Scientist: This site on a bacterial toxin 50 domain-containing protein from Pseudomonadaceae mixes charged side chains, polar amides and hydrophobic groups. How can an antibody Fv cover it and repay the cost of displacing water?

The target is: MAQQSKNSGLLQTIPKDFPEVSTKISQRQNRHTAGTQQLEERGSVGFVNSVSDAQKVLDAYHSGQVKILGKNGQGFPVVKFEGVTGTNVNLGVGITDQPTNVFVIKGTKKPSIVPTNPNWSQK

The starting Fv is: VH: QITLKESGPTLVKPTQTLTLTCTVSGFSLTSYHVNWIRQPPGKALEWLGVIWGNGKKKYNAAFMSRLTITKDNSKNQVVLTMNNMDPVDTATYYCARTDPEDNIWAFDYWGQGTLVTVSS VL: DIQMTQSPSSLSASVGDRVTITCKASQDILDDVAWYQQKPGKAPKLLIYDADLRHTGVPDRFSGSGYGTDFTFTISSLQPEDIATYFCQQYYRNPRTFGQGTKLEIK

Colleague: Every structure and binding effect here is inferred by computation, not measured. Binder residues carry HC or LC, for heavy or light chain; the others are the target's. Numbering is sequential along each chain.

Scientist: The first round combines HC S31E, D102L and W105F with LC H55F. What happens?

Colleague: It ranks better, and all four mutations stay. In CDR-H3, HC Leu102 gives up a backbone hydrogen bond to Lys106 but adds packing against Asn72, while HC Phe105 still covers Arg42 and Val45. LC Phe55 grazes Gln74, and HC Glu31 has no steady partner. No single mutation can take the credit.

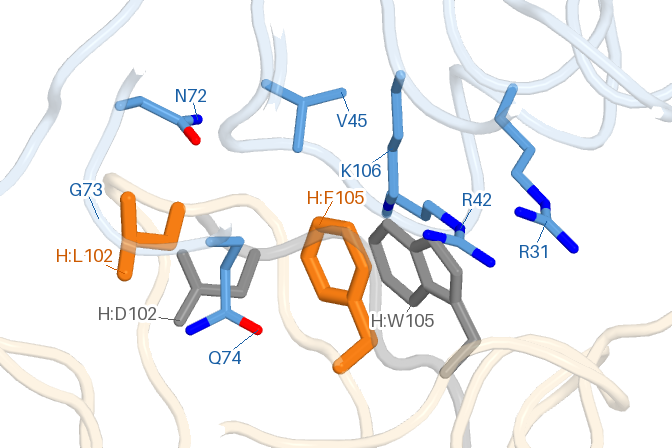
HC W105F and D102L near Arg42, Val45, Asn72 and Gln74, with old side chains gray, new ones orange and target residues blue. In every panel, a dashed line is a polar contact in that particular model; the text goes by what most predictions agree on, which may be fewer bonds.

Scientist: What about HC L102Q with LC D50Y?

Colleague: Predicted affinity falls sharply against the best design so far, and no reliable binding arrangement emerges. Removing LC Asp50's salt bridges to Arg31 and Lys106 may contribute, as may replacing the leucine against Asn72.

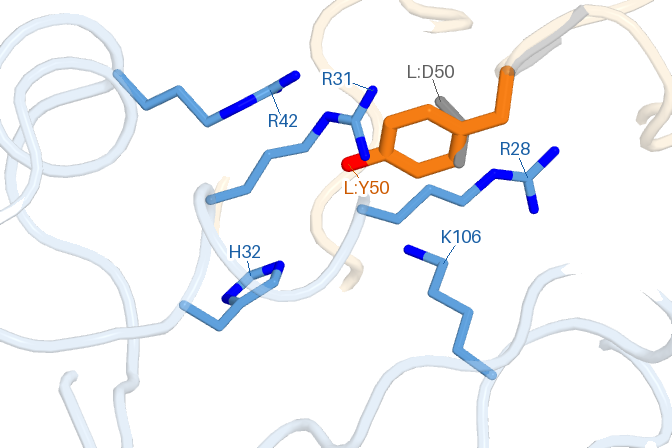
LC D50Y near Arg28, Arg31 and Lys106.

Scientist: And LC Y92W with R93Y, in CDR-L3?

Colleague: That ranks worse. LC Trp92 reaches Gln38, but LC Leu30 loses its contact there, and tyrosine cannot replace LC Arg93's salt bridge to Glu41.

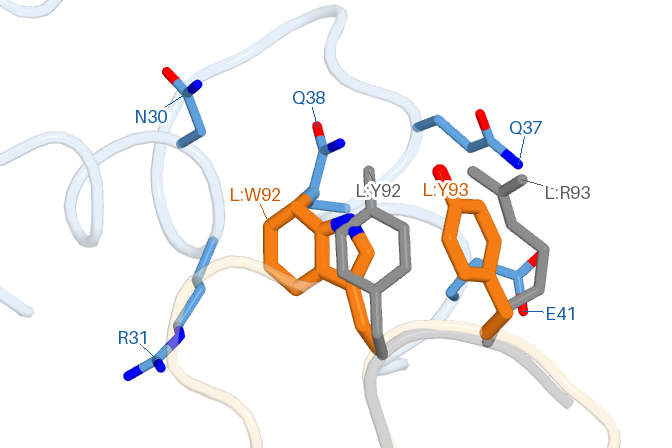
LC Y92W and R93Y near Gln38 and Glu41.

Scientist: What does HC N103D do alone?

Colleague: Predicted affinity rises greatly, and the mutation is kept. Aspartate preserves this CDR-H3 position's backbone hydrogen bond to Lys106, adding salt bridges to Lys106 and Arg42 and a hydrogen bond to His32. It is almost asparagine's shape, so negative charge among basic neighbours is the likely reason.

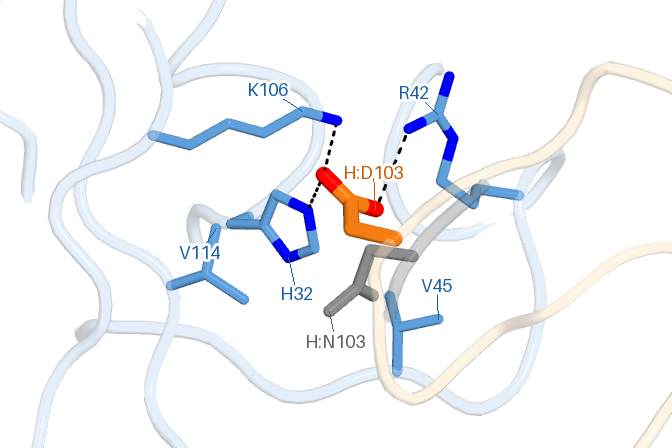
HC N103D near His32, Arg42 and Lys106.

Scientist: Then HC K58N, L102T and I104T with LC D52W?

Colleague: It comes out far behind in the prediction, and the binder shifts. The smaller threonines lose the packing against Asn72 and Gln74, and LC Asp52's salt bridge to Arg28 disappears. HC position 58 has no lasting contact either way.

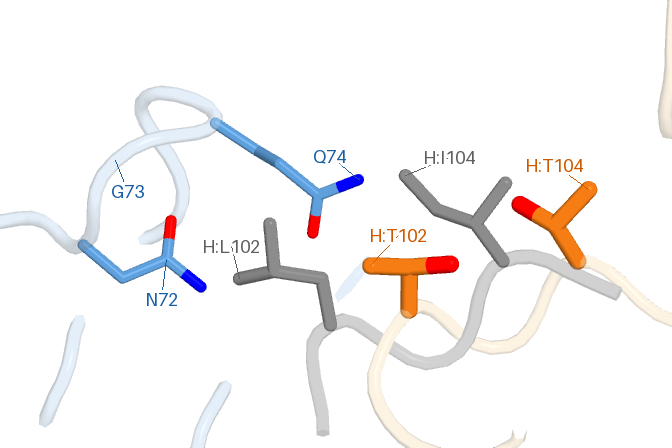
HC L102T and I104T near Asn72 and Gln74.

Scientist: How does LC L53W fare in CDR-L2?

Colleague: It is predicted to be harmful. Leucine lies against Phe76 and Lys106, whereas tryptophan keeps only Phe76. CDR-H3 also loses packing against Asn72 and Gln74, so despite new contacts elsewhere, the bulk may disturb the fit.

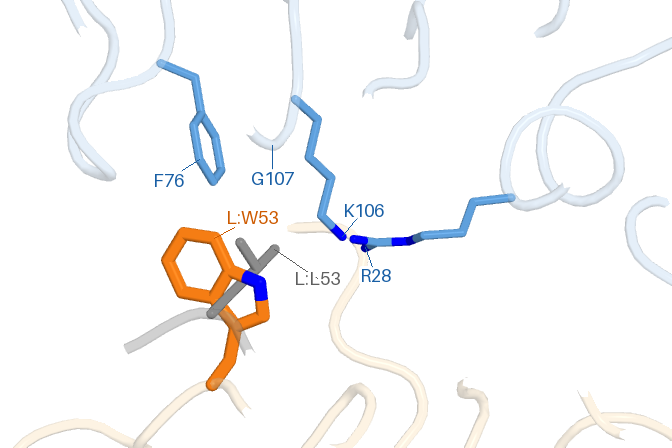
LC L53W near Phe76 and Lys106.

Scientist: And HC L102I with LC L30T, D31E and Y49G?

Colleague: That ranks far worse. LC Glu31 keeps the salt bridges to Arg28 and Arg31, but glycine removes the framework tyrosine's hydrogen bond and packing with Gln74. LC Thr30 lets go of Gln38, and HC Ile102 trades Asn72 for a backbone hydrogen bond to Lys106.

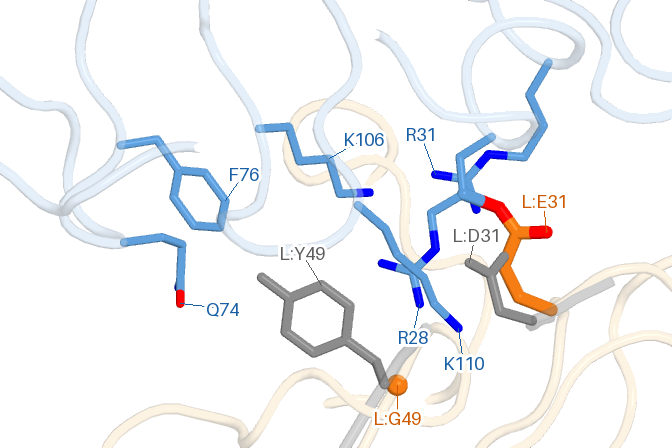
LC D31E and Y49G near Arg28, Arg31 and Gln74.

Scientist: What comes of LC Y91W?

Colleague: Predicted affinity falls. Tryptophan rests against Arg42, which the CDR-L3 tyrosine only brushes, while LC Asp31 loses packing against Arg28. These contacts do not clearly explain the decline.

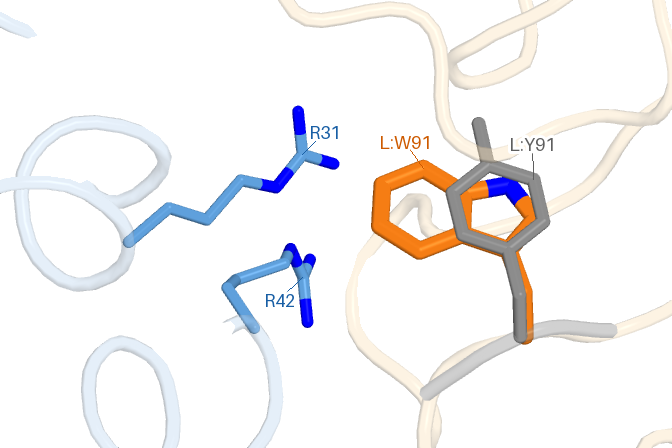
LC Y91W near Arg31 and Arg42.

Scientist: And LC D50W by itself?

Colleague: It is predicted to be very harmful. The ring lies against Arg28, Arg31 and Lys106, but the salt bridges to Arg31 and Lys106 vanish, as does the backbone hydrogen bond to Arg28. Packing seems a poor substitute for charge at this CDR-L2 position, consistent with the earlier tyrosine.

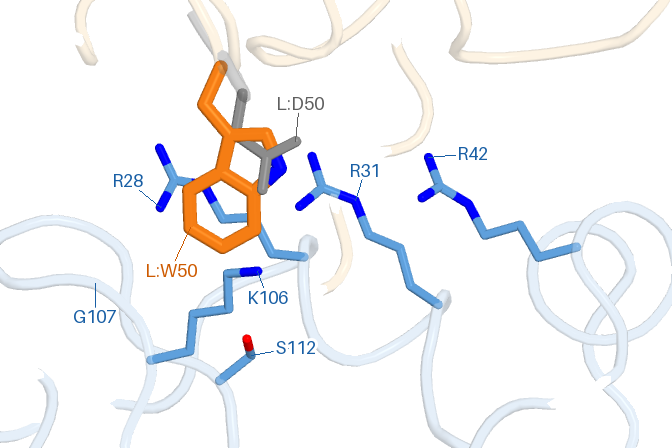
LC D50W near Arg28, Arg31 and Lys106.

Scientist: What about HC H33L, D99N, L102D and D103G?

Colleague: Together they rank far worse. HC Asp102 moves from Asn72 to Gly73, while HC positions 33 and 99 make little or no contact. HC Gly103 forfeits the aspartate's bonds to His32, Arg42 and Lys106, plausibly the main cost, though this round cannot isolate it.

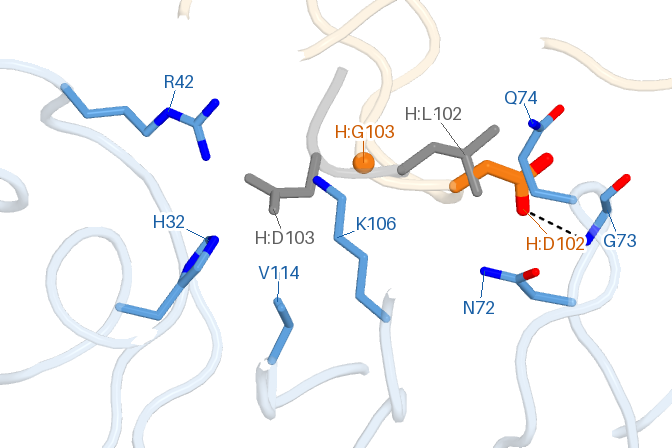
HC D103G and L102D near His32, Arg42, Gly73 and Lys106.

Scientist: And HC P100S with LC Y91D?

Colleague: The pair comes out ahead in the prediction and joins the best design so far. HC Ser100 hydrogen-bonds to Asn90, where proline has no steady contact, and LC Asp91 turns a glancing touch on Arg42 into a salt bridge. CDR-H1 and CDR-H2 also gain contacts with Gly92. Either mutation, or both, could be responsible.

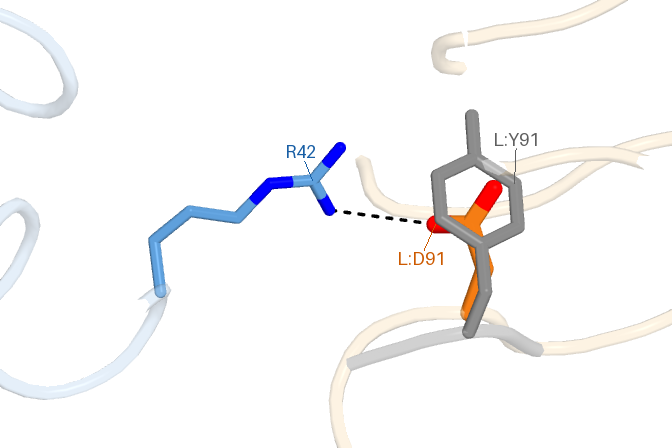
LC Y91D near Arg42, with the old binder laid onto the new pose.

Scientist: How about HC H33L and W52L with LC D32N and D52E?

Colleague: That ranks worse. Both leucines make only faint contact where the rings lie against Gly92. Neutral LC Asn32 exchanges salt bridges to Arg31 and Arg42 for a hydrogen bond to Arg42, and LC Glu52 keeps Arg28 but loses Lys110.

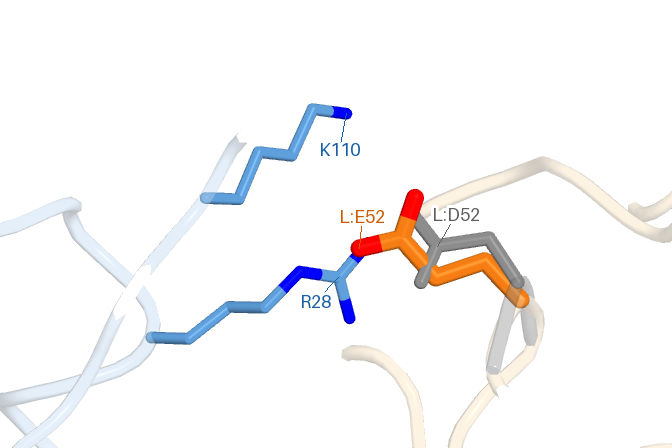
LC D52E near Arg28 and Lys110.

Scientist: And HC D103M and F105W with LC L30Y and D32W?

Colleague: Predicted affinity falls steeply. HC Met103 touches Val45 and LC Trp32 touches Arg42, but neither can form the aspartates' salt bridges. HC Trp105 and LC Tyr30 lose their positions' packing. Tryptophan does reach Arg42 and Val45 in the starting design, so context probably matters.

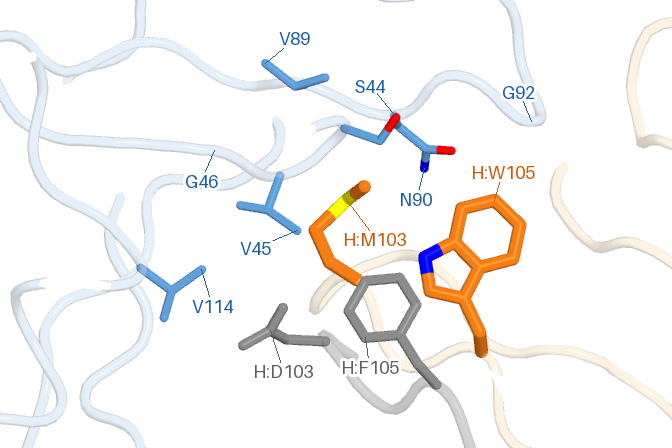
HC D103M and F105W near Val45, Asn90 and Val114.

Scientist: What of HC S100G with LC D31K, D91S and Y92H?

Colleague: It ranks far worse, with no dependable model of the complex. Lysine replaces an acid paired with Arg28 and Arg31, which suggests repulsion, but the side chains facing Asn90, Arg42 and Glu41 change too.

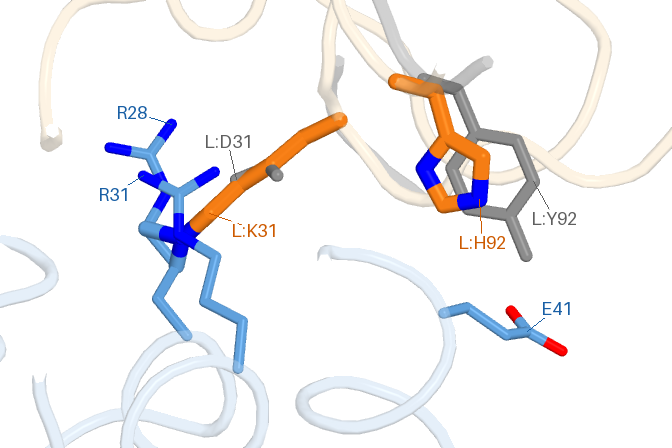
LC D31K and Y92H near Arg28, Arg31 and Glu41.

Scientist: And HC G53N and L102H with LC Y49L and T56S?

Colleague: The design comes out far behind in the prediction and sits differently. HC His102 moves from Asn72 to Gln74, but both LC positions lose their hydrogen bonds to Gln74. HC Asn53 lacks glycine's backbone bond to Gly92, perhaps because it is less flexible.

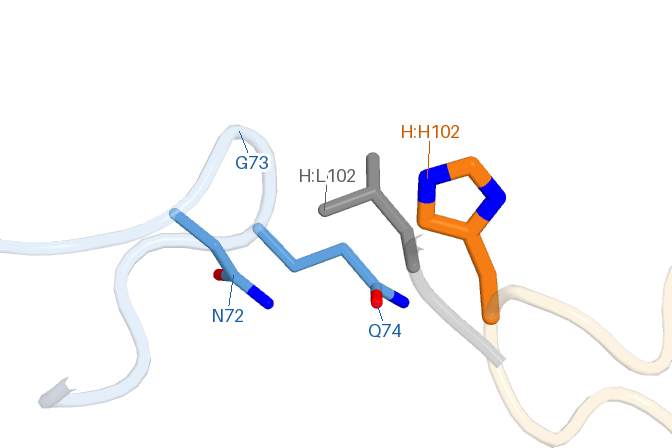
HC L102H near Asn72, Gly73 and Gln74.

Scientist: What does HC L102I do alone?

Colleague: It ranks far worse. Isoleucine only skims Asn72, where leucine packs, and LC Thr56 loses a hydrogen bond to Gln74. Branching nearer the backbone may spoil the fit, though these changes look modest for so large a drop. It may also contribute to the earlier round containing it.

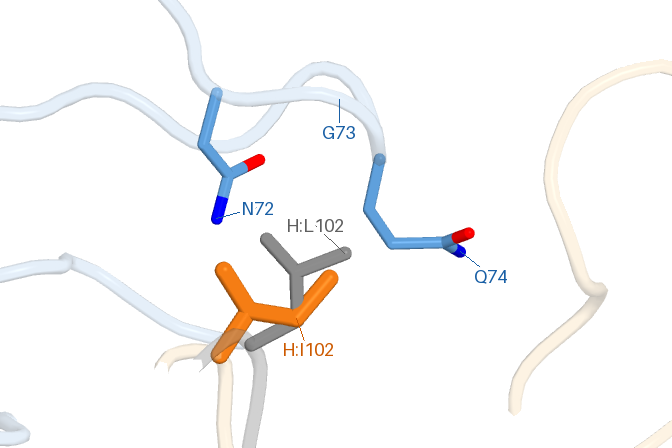
HC L102I near Asn72, Gly73 and Gln74.

Scientist: And HC H33L and F105L with LC L30I and F55Y?

Colleague: They are predicted to be harmless, ranking about the same, and are not kept. LC Ile30 and LC Tyr55 preserve packing against Gln38 and Gln74. HC Leu105 holds Arg42 without Val45, and HC Leu33 moves from Gly92 to Leu91.

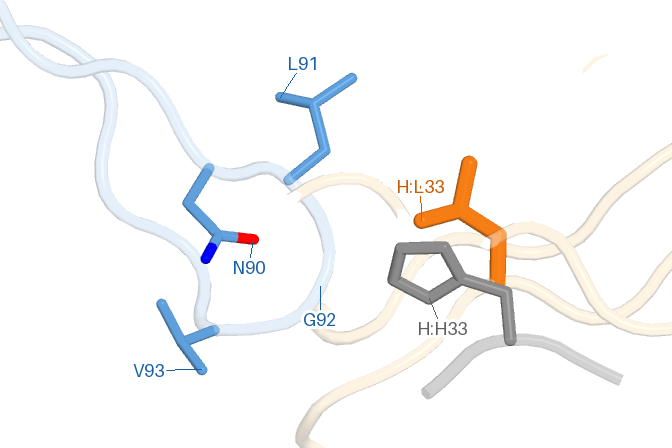
HC H33L near Leu91 and Gly92.

Scientist: Which design is best overall?

Colleague: The one with HC S31E, P100S, D102L, N103D and W105F, plus LC H55F and Y91D. It ranks far better than the start, with a confidently predicted interface.

Its sequence is: VH: QITLKESGPTLVKPTQTLTLTCTVSGFSLTEYHVNWIRQPPGKALEWLGVIWGNGKKKYNAAFMSRLTITKDNSKNQVVLTMNNMDPVDTATYYCARTDSELDIFAFDYWGQGTLVTVSS VL: DIQMTQSPSSLSASVGDRVTITCKASQDILDDVAWYQQKPGKAPKLLIYDADLRFTGVPDRFSGSGYGTDFTFTISSLQPEDIATYFCQQDYRNPRTFGQGTKLEIK

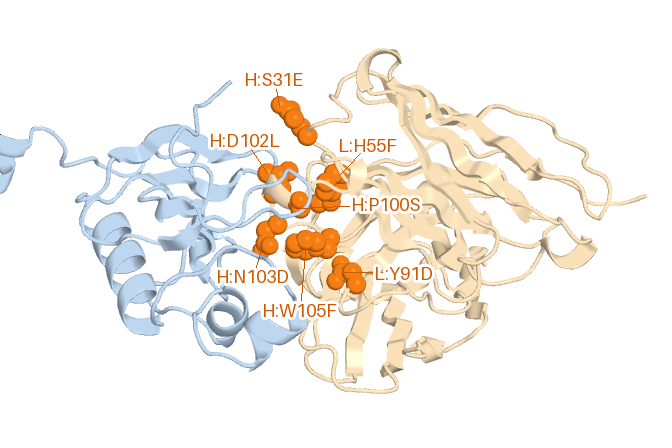
The final complex, with the target pale blue, the binder pale orange and side chains that differ from the start as orange spheres.

Scientist: So what does this target want from a binder?

Colleague: The predictions favor acids facing Arg28, Arg31, Arg42 and Lys106. Single mutations support HC Asp103 and LC Asp50 most directly; evidence for acids at LC positions 31, 32, 52 and 91, and for LC Arg93 opposite Glu41, comes from combined changes.

Around Asn72 and Gln74, they favor a close fit: leucine rather than isoleucine at HC 102, probably aided by HC Ile104's packing and hydrogen bonds from LC Tyr49 and LC Thr56. Small HC Ser100 and HC Gly53 appear to suit the loop containing Asn90 and Gly92, while HC 105, LC 30 and LC 55 seem to tolerate some variety in packing side chains. The predictions disfavor tryptophan at LC 50, 53 or 91, and especially trading a paired acid for hydrophobic bulk.